Researcher: A tryptophan sits among methionines and acidic residues at this site on a ClpX-type ZB domain-containing protein from Planctomycetota.

The target sequence is: MFREGANPDSMDMNDVLCDFCHAVWKEDIPMVEGHRGSCICGKCLRMAWGVVVSNKMNDSQGEATCRMCLEKREDPCYQSPAYEDALICRRCIRMSAHTLRIDDDGAWEMPERSDRVAE

The starting nanobody is: QLQLVESGGGLVQAGGSLRLSCTASGRDYNMGWFRQGPGKEREFVALIRARSGFKYYADSVKGRFTISRDNAKNTLYLQMNSLKSEDTAVYYCAASRPGYLSIKRLYYWGKGTRVTVSS

Backbone model:
């Protein structure tokens, strides 16, 4: 997401926020962009992977709109614990993790299991 | 394998203008410009995102430089106005796969084009 009042023709890095935790984009924070400026940071992606892929959980109550692809999804979704309307579907979780694995020189690691109860 | 070829560098007087071009062998990449001045580290200049089209500029070039892209020609441009001696550098075209939001980890680099601004 981008902050209110951001100019799409002259953005600053601090105009870009993770849709799932609202962390500001910085040089050392890996982020993946979805559609229409949606973003997930590496930390939230680890949580989402752990919940949906590793633990096979589903936070959605049926068909949900994915924040990253903007499609209504039947597949499992991760829901941000801080921002209830921010969901990411399993397909976008997998695509985003693949993007980070390749483009971050393997620095981003997929967790075996996300402990969502650590919140 | 993405290939990037810069052109348009040269000698220009302070206060003048210059337009750089970068032809890409592929489509749908985030694309940008970096520069390296004498004895300096490579620094970010401008970026245009593949999916959103959002444009980002370093503070030192805001209002003077304009990034743009012609998708039909797979060509990235940097319009440089009001040039200063501190703009003297080798300018590099750079690209990253769609989705990755890192400025530091742009994956593909051109060979660069030299810009010299004389006083």
């Amino acid at each position: 997401m981008f902050r209110e009042g951001a100019n799409p023709d002259s953005m600053d890095m601090n105009d870009v926020l993770c849709d799932f935790c609202h962390a500001v984009w910085k040089e050392d924070i890996p982020m993946v962009e979805g559609h229409r400026g949606s973003c997930i940071c590496g930390k939230c992606l680890r949580m989402a992977w752990g919940v949906v892929v590793s633990n096979k959980m589903n936070d959605s109550q049926g068909e949900a709109t994915c924040r990253m692809c903007l499609e209504k999804r039947e597949d499992p979704c991760y829901q941000s614990p801080a921002y209830e309307d921010a969901l990411i579907c399993r397909r976008c979780i997998r695509m985003s993790a693949h993007t980070l694995r390749i483009d971050d020189d393997g620095a981003w690691e997929m967790p075996e299991r996300s402990d969502r109860v650590a919140e | 394998q993405l290939q990037l070829v810069e052109s348009g560098g040269g000698l220009v007087q302070a206060g003048g203008s210059l337009r750089l071009s970068c032809t890409a062998s592929g489509r749908d990449y985030n694309m940008g410009w970096f520069r390296q001045g004498p004895g300096k580290e490579r620094e970010f200049v401008a970026l245009i995102r593949a999916r959103s089209g959002f444009k980002y500029y370093a503070d030192s070039v805001k209002g003077r430089f304009t990034i743009s892209r012609d998708n039909a020609k797979n060509t990235l441009y940097l319009q440089m106005n009001s040039l200063k001696s501190e703009d003297t550098a080798v300018y590099y075209c750079a690209a990253s796969r769609p989705g990755y939001l890192s400025i530091k980890r742009l994956y593909y680099w051109g060979k660069g084009t030299r810009v010299t601004v004389s006083s």

Modeller: The structures are predictions, and every outcome is computed from their interfaces rather than measured. Numbering is sequential along each chain, with no antibody scheme.

Researcher: Binder Arg105 forms a salt bridge with target Asp105. What does p.Arg105Gly do?

Modeller: The predicted effect is negative, with no reliable pose. Losing positive charge beside an acidic patch, or loosening the loop, may be responsible.

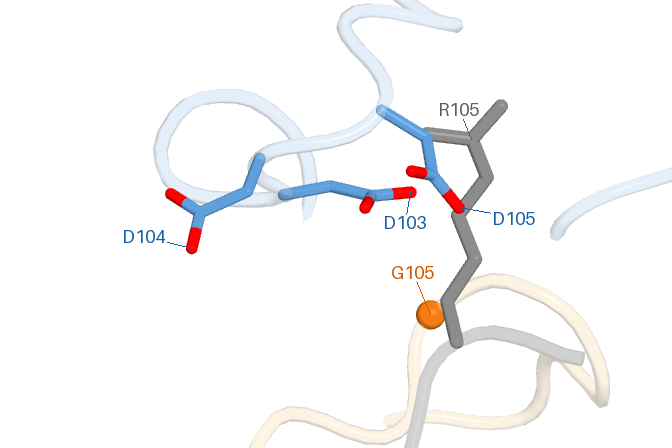
The swap p.Arg105Gly near target Asp103, Asp104 and Asp105, with the old side chain gray, the new orange and target residues blue. Dashes in these pictures mark polar contacts in a single prediction; only those that persist from model to model count as bonds in the text.

Researcher: Binder Gly99 hydrogen-bonds to target Glu33, backbone to backbone. What about p.Gly99Val?

Modeller: That variant is less likely to bind, by the model. Its placement is uncertain, but branched valine may crowd the backbone pairing.

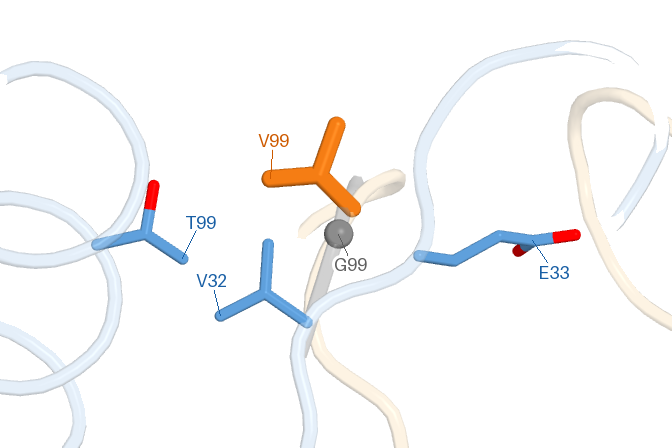
The swap p.Gly99Val near target Val32, Glu33 and Thr99.

Researcher: And p.Leu101Tyr? The leucine lies against target Trp25, Met31, Glu33 and Cys39, its backbone bonding to Trp25 and Met31.

Modeller: It is expected to reduce affinity. No dependable pose emerges; tyrosine is probably too bulky for this largely hydrophobic pocket.

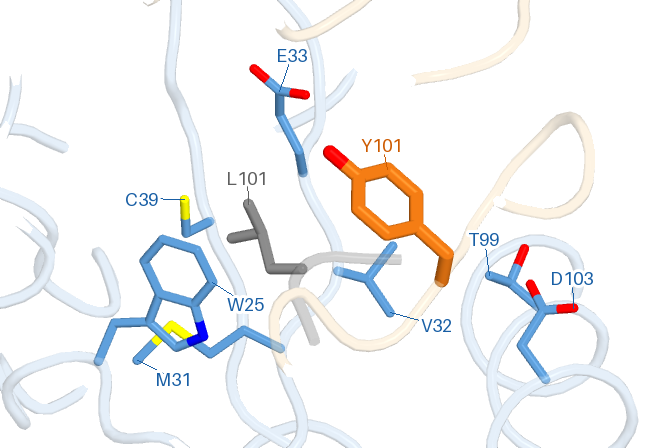
The swap p.Leu101Tyr, overlaid on the earlier pose, near target Trp25, Met31 and Cys39.

Researcher: Binder Ile103 rests on target Met13 and Trp25. How does p.Ile103Leu fare?

Modeller: The modelled interaction gets much stronger, and this becomes the template. Leucine keeps both partners, while its backbone and binder Ser102 gain hydrogen bonds to target Glu27. Binder Arg49 and Arg97 lose packing against target Glu33 and Ile102, respectively. Moving the branch away from the backbone may help the loop settle.

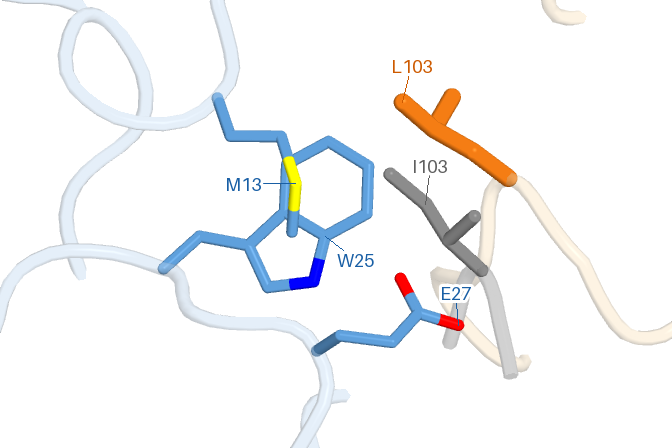
The swap p.Ile103Leu near target Met13, Trp25 and Glu27.

Researcher: What of p.Ala50Trp, p.Leu103Val and p.Arg105Gly together? The alanine has no stable contact, the leucine has those just described, and the arginine now leans on target Asp104 and Asp105.

Modeller: They are predicted to be very damaging, leaving no trustworthy pose. Valine may reach the hydrophobic patch poorly, though the glycine swap is already unfavorable alone.

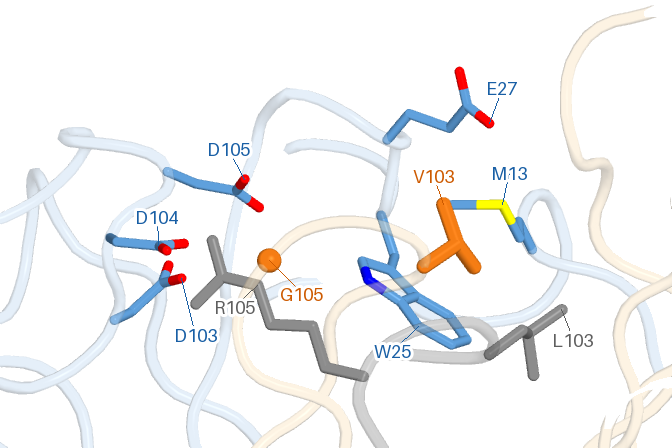
The swaps p.Leu103Val and p.Arg105Gly near target Met13, Trp25 and Asp105.

Researcher: Suppose that arginine changes through p.Arg105Lys, alongside p.Leu106Tyr and p.Tyr107Asp at positions without lasting contacts?

Modeller: The modelled interaction gets weaker. Lysine touches target Asp103 and forms a salt bridge with Asp104, while the other new residues stay unengaged. The hydrogen bonds to target Glu27 disappear, which may contribute.

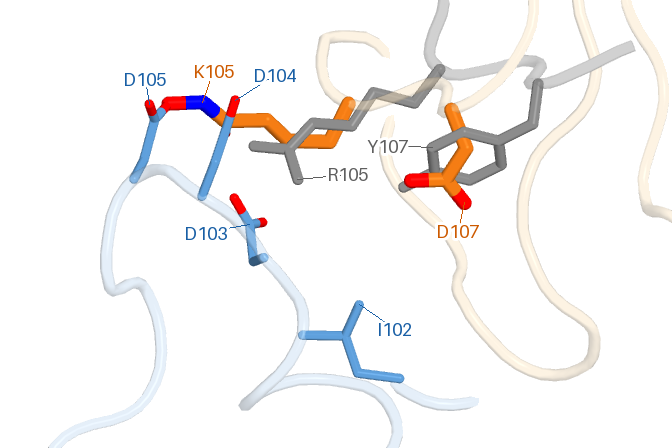
The swaps p.Arg105Lys and p.Tyr107Asp near target Ile102, Asp103 and Asp104.

Researcher: And p.Tyr107Asp alone, given that the tyrosine has no regular partner?

Modeller: The predicted effect is strongly negative. Aspartate has no partner either. Some contacts form elsewhere, but the bonds to target Glu27 vanish and binder Phe54 leaves target Gly37. The cause seems indirect, and the contacts do not settle it.

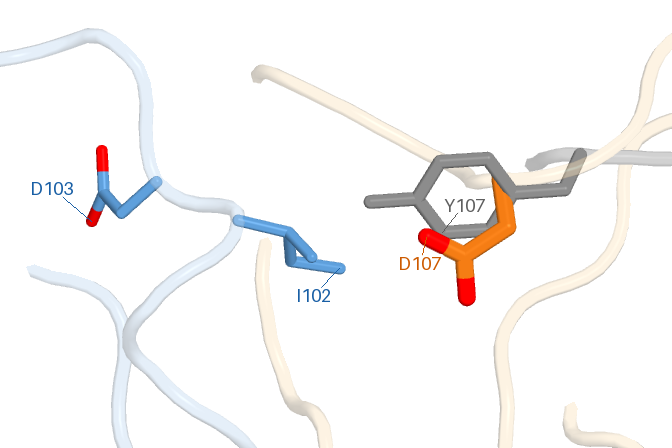
The swap p.Tyr107Asp near target Ile102 and Asp103.

Researcher: Binder Phe54 covers target Phe2, Pro8, Met11 and Gly37, while binder Gly99 and Ser102 bond to target Glu33 and Glu27, respectively. What follows from p.Phe54Leu, p.Gly99Asn and p.Ser102Asp?

Modeller: By the model, this variant is far less likely to bind. Its pose is unresolved. Asparagine could disturb the backbone pairing, or aspartate could repel target Glu27.

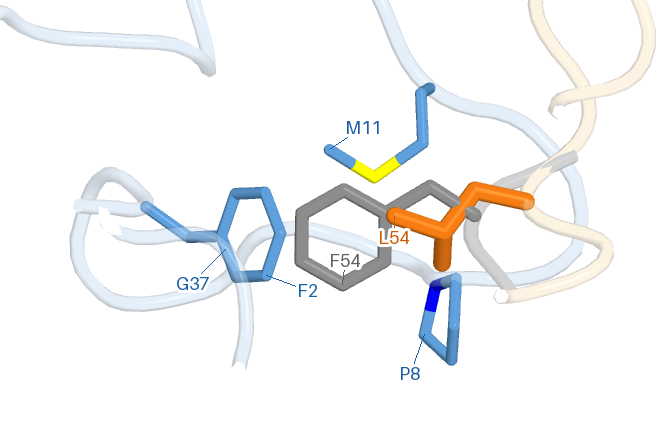
The swap p.Phe54Leu near target Phe2, Pro8, Met11 and Gly37.

Researcher: Consider p.Ala50Trp, p.Lys104Glu and p.Arg105Lys. The alanine is unengaged, the old lysine touches target Glu27, and the arginine meets target Asp104 and Asp105.

Modeller: The combination is expected to enhance affinity and becomes the template. Binder Trp50 and Lys105 make no consistent contact, and Glu104 lies against target Glu27 despite their like charges. Binder Arg49 regains packing with target Glu33, but the contacts hardly explain the gain, and no single swap can take credit.

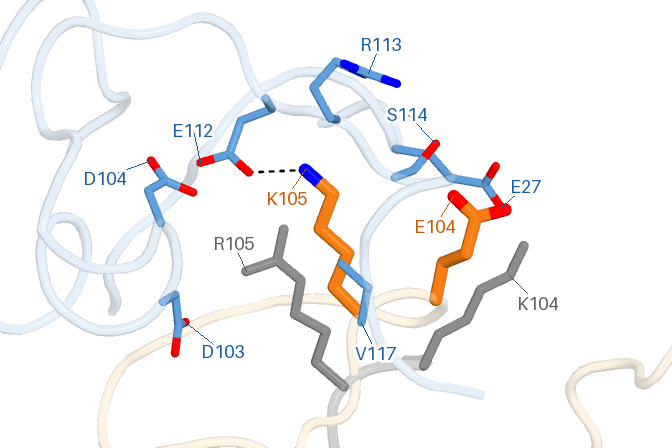
The swaps p.Arg105Lys and p.Lys104Glu near target Glu27, Asp103 and Asp104.

Researcher: How about p.Asn30Phe, p.Tyr100Ile and p.Leu103Ile? On the target, the asparagine grazes Glu33, the tyrosine meets Asp103, and the leucine covers Met13 and Trp25.

Modeller: The modelled interaction gets much weaker, with no reliable placement. Undoing the favorable leucine swap probably contributes, though the others may too.

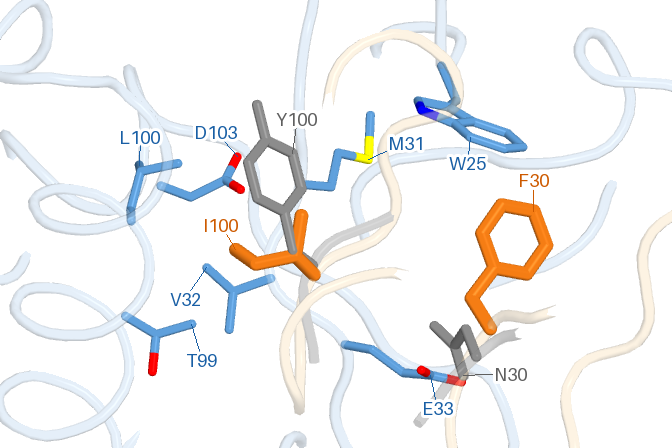
The swaps p.Tyr100Ile and p.Asn30Phe near target Glu33, Leu100 and Asp103.

Researcher: Binder Arg49 lies against target Glu33 in a salt bridge, and binder Phe54 still covers the patch around target Pro8. What do p.Arg49Ser and p.Phe54Glu do?

Modeller: They are expected to reduce affinity sharply. No clear pose emerges. Removing the bridge while adding negative charge plausibly suits this acidic surface poorly.

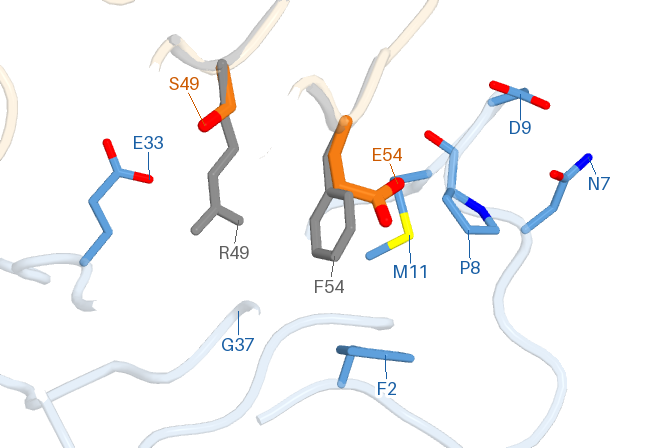
The swaps p.Phe54Glu and p.Arg49Ser, overlaid on the earlier pose, near target Pro8, Asp9 and Glu33.

Researcher: Take p.Asn30Asp, p.Arg97Pro and p.Glu104Arg. The old residues respectively brush target Glu33, rest on Ile102 and adjoin Glu27.

Modeller: The predicted effect is large and negative. The pose shifts, with binder Arg104 bonding to target Glu27's backbone and forming salt bridges with target Asp103 and Asp105. Binder Asp30 and Pro97 lack stable contacts. Proline may distort the loop, outweighing the new bridges.

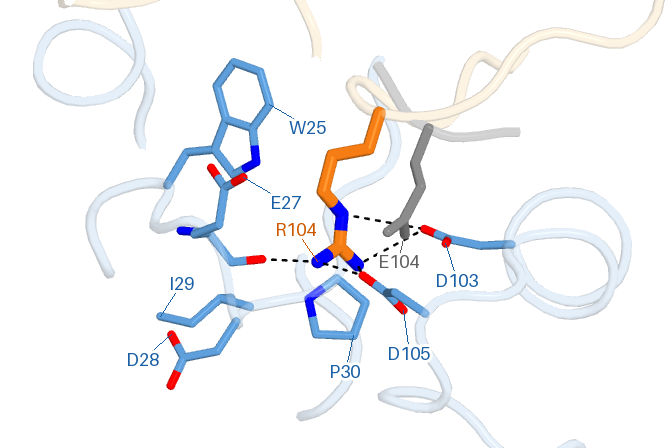
The swap p.Glu104Arg, with the old binder overlaid on the new pose, near target Glu27, Asp103 and Asp105.

Researcher: What about p.Phe54Ile, p.Arg97Lys and p.Ser102Arg? The phenylalanine occupies its usual patch, the arginine touches target Ile102, and the serine skims target Trp25.

Modeller: That set is predicted to be highly damaging. Without a dependable pose, the contacts cannot say which swap matters.

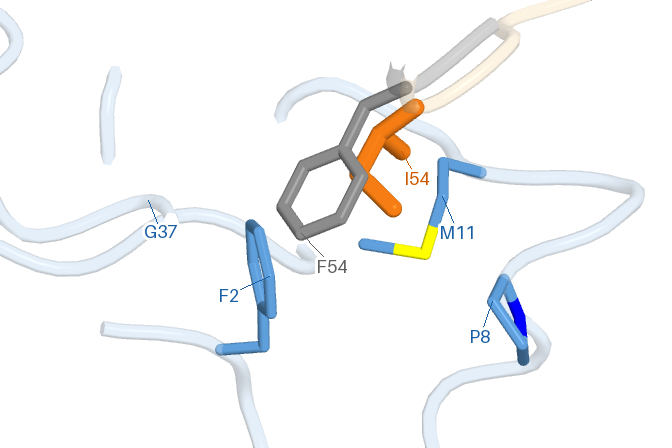
The swap p.Phe54Ile near target Phe2, Pro8, Met11 and Gly37.

Researcher: Binder Arg51 lightly touches target Glu33 and Gly34, and binder Leu103 sits on target Met13 and Trp25. How do p.Arg51Ser and p.Leu103Ala fare?

Modeller: Binding becomes much less likely, by the model, and the placement is uncertain. Alanine is probably too short to cover that hydrophobic surface, although losing the arginine may also count.

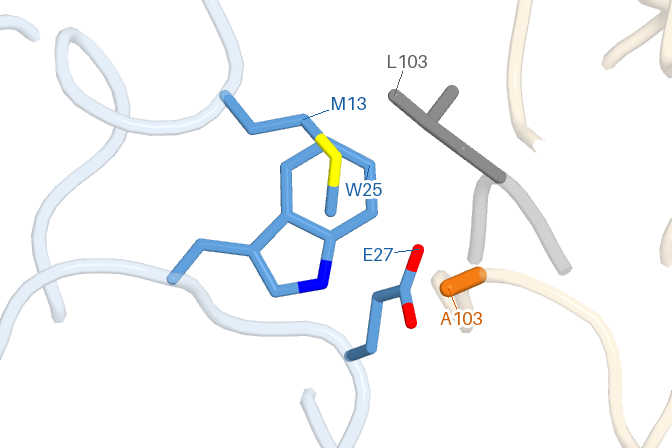
The swap p.Leu103Ala near target Met13, Trp25 and Glu27.

Researcher: And p.Phe54Tyr, p.Leu101Ile and p.Glu104Lys? On the target, the phenylalanine covers the Pro8 patch, the leucine contacts Trp25, Met31 and Glu33, and the glutamate adjoins Glu27.

Modeller: Affinity is expected to fall steeply, with no convincing pose. Isoleucine's branching might disturb the backbone bond to target Met31, but its effect is not isolated.

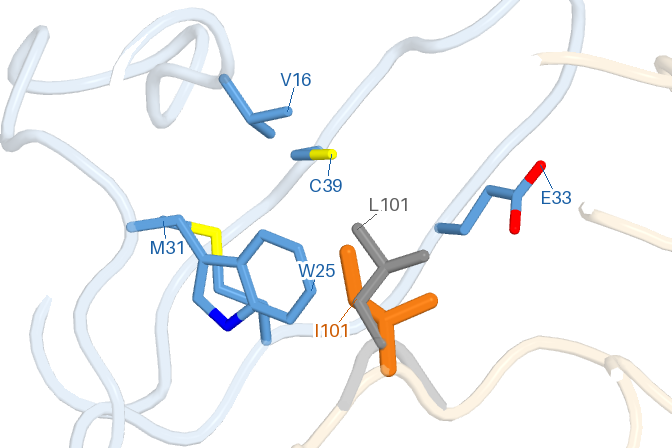
The swap p.Leu101Ile near target Trp25, Met31 and Glu33.

Researcher: What does p.Phe54Tyr do alone, where the ring meets target Phe2, Pro8, Met11 and Gly37?

Modeller: Its predicted effect is negative. Tyrosine keeps those partners except Gly37. The added hydroxyl may fit awkwardly in this nonpolar patch.

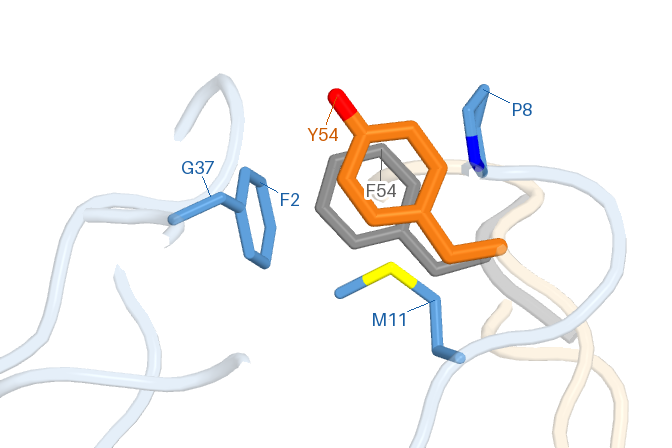
The swap p.Phe54Tyr near target Phe2, Pro8, Met11 and Gly37.

Researcher: What about p.Phe54Gly with p.Tyr107Asp, replacing that same phenylalanine and the unengaged tyrosine?

Modeller: The pair is predicted to be advantageous and becomes the template. Glycine only grazes target Pro8 and Met11, and aspartate finds no stable partner. Binder Ser52 now rests on target Phe2, while binder Arg49 loses packing but keeps its salt bridge with target Glu33. Glycine may let its loop resettle. Yet p.Tyr107Asp alone is very unfavorable on an earlier template, so context appears to matter.

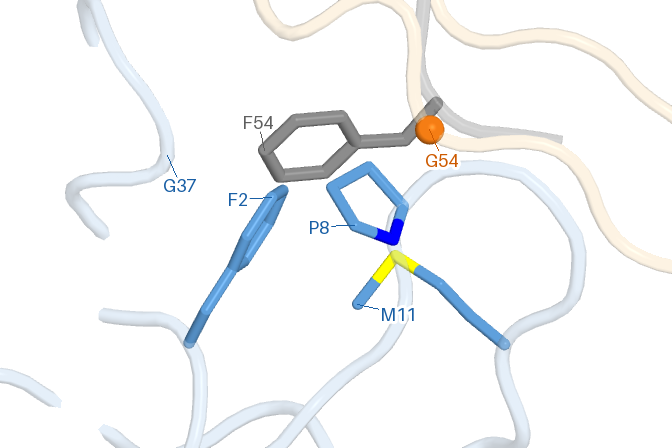
The swap p.Phe54Gly near target Phe2, Pro8, Met11 and Gly37.

Researcher: Which design is best overall?

Modeller: That last variant, which has a confidently predicted interface and is far more likely to bind than the start, by the model. It carries p.Ala50Trp, p.Phe54Gly, p.Ile103Leu, p.Lys104Glu, p.Arg105Lys and p.Tyr107Asp.

Its sequence is: QLQLVESGGGLVQAGGSLRLSCTASGRDYNMGWFRQGPGKEREFVALIRWRSGGKYYADSVKGRFTISRDNAKNTLYLQMNSLKSEDTAVYYCAASRPGYLSLEKLDYWGKGTRVTVSS

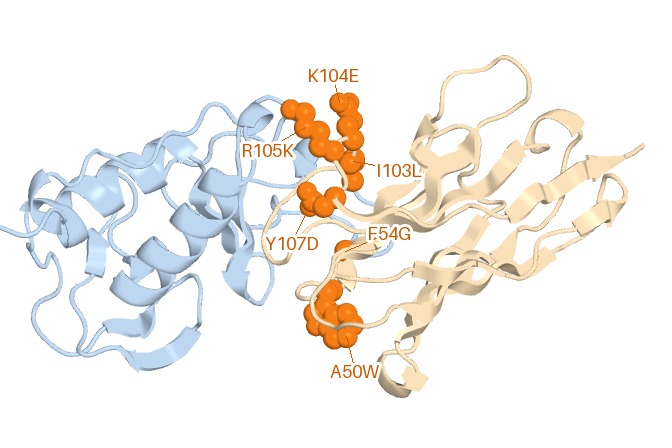
The final complex, with the target pale blue, the binder pale orange and side chains differing from the start as orange spheres.

Researcher: What does this target want from a binder?

Modeller: The predictions favor leucines at binder positions 101 and 103, against target Trp25, Met31 and Met13, and glycine at binder position 99, pairing with target Glu33's backbone. Around that core, the favored design keeps aromatic binder Tyr56 on target Met11 and Trp25, and binder Tyr100 on target Thr99, Leu100 and Asp103. The binder's basic Arg49, Lys55 and Lys62 pair with target Glu33, Asp9 and Asp12, respectively. Binder position 105 accepts arginine or, in some combinations, lysine, and position 54 can do without its ring.

Within the binder, the predictions argue against valine at 99, tyrosine at 54 or 101, glycine at 105, and isoleucine or, less certainly, smaller residues at 103. They favor aspartate at 107 only in the final combination.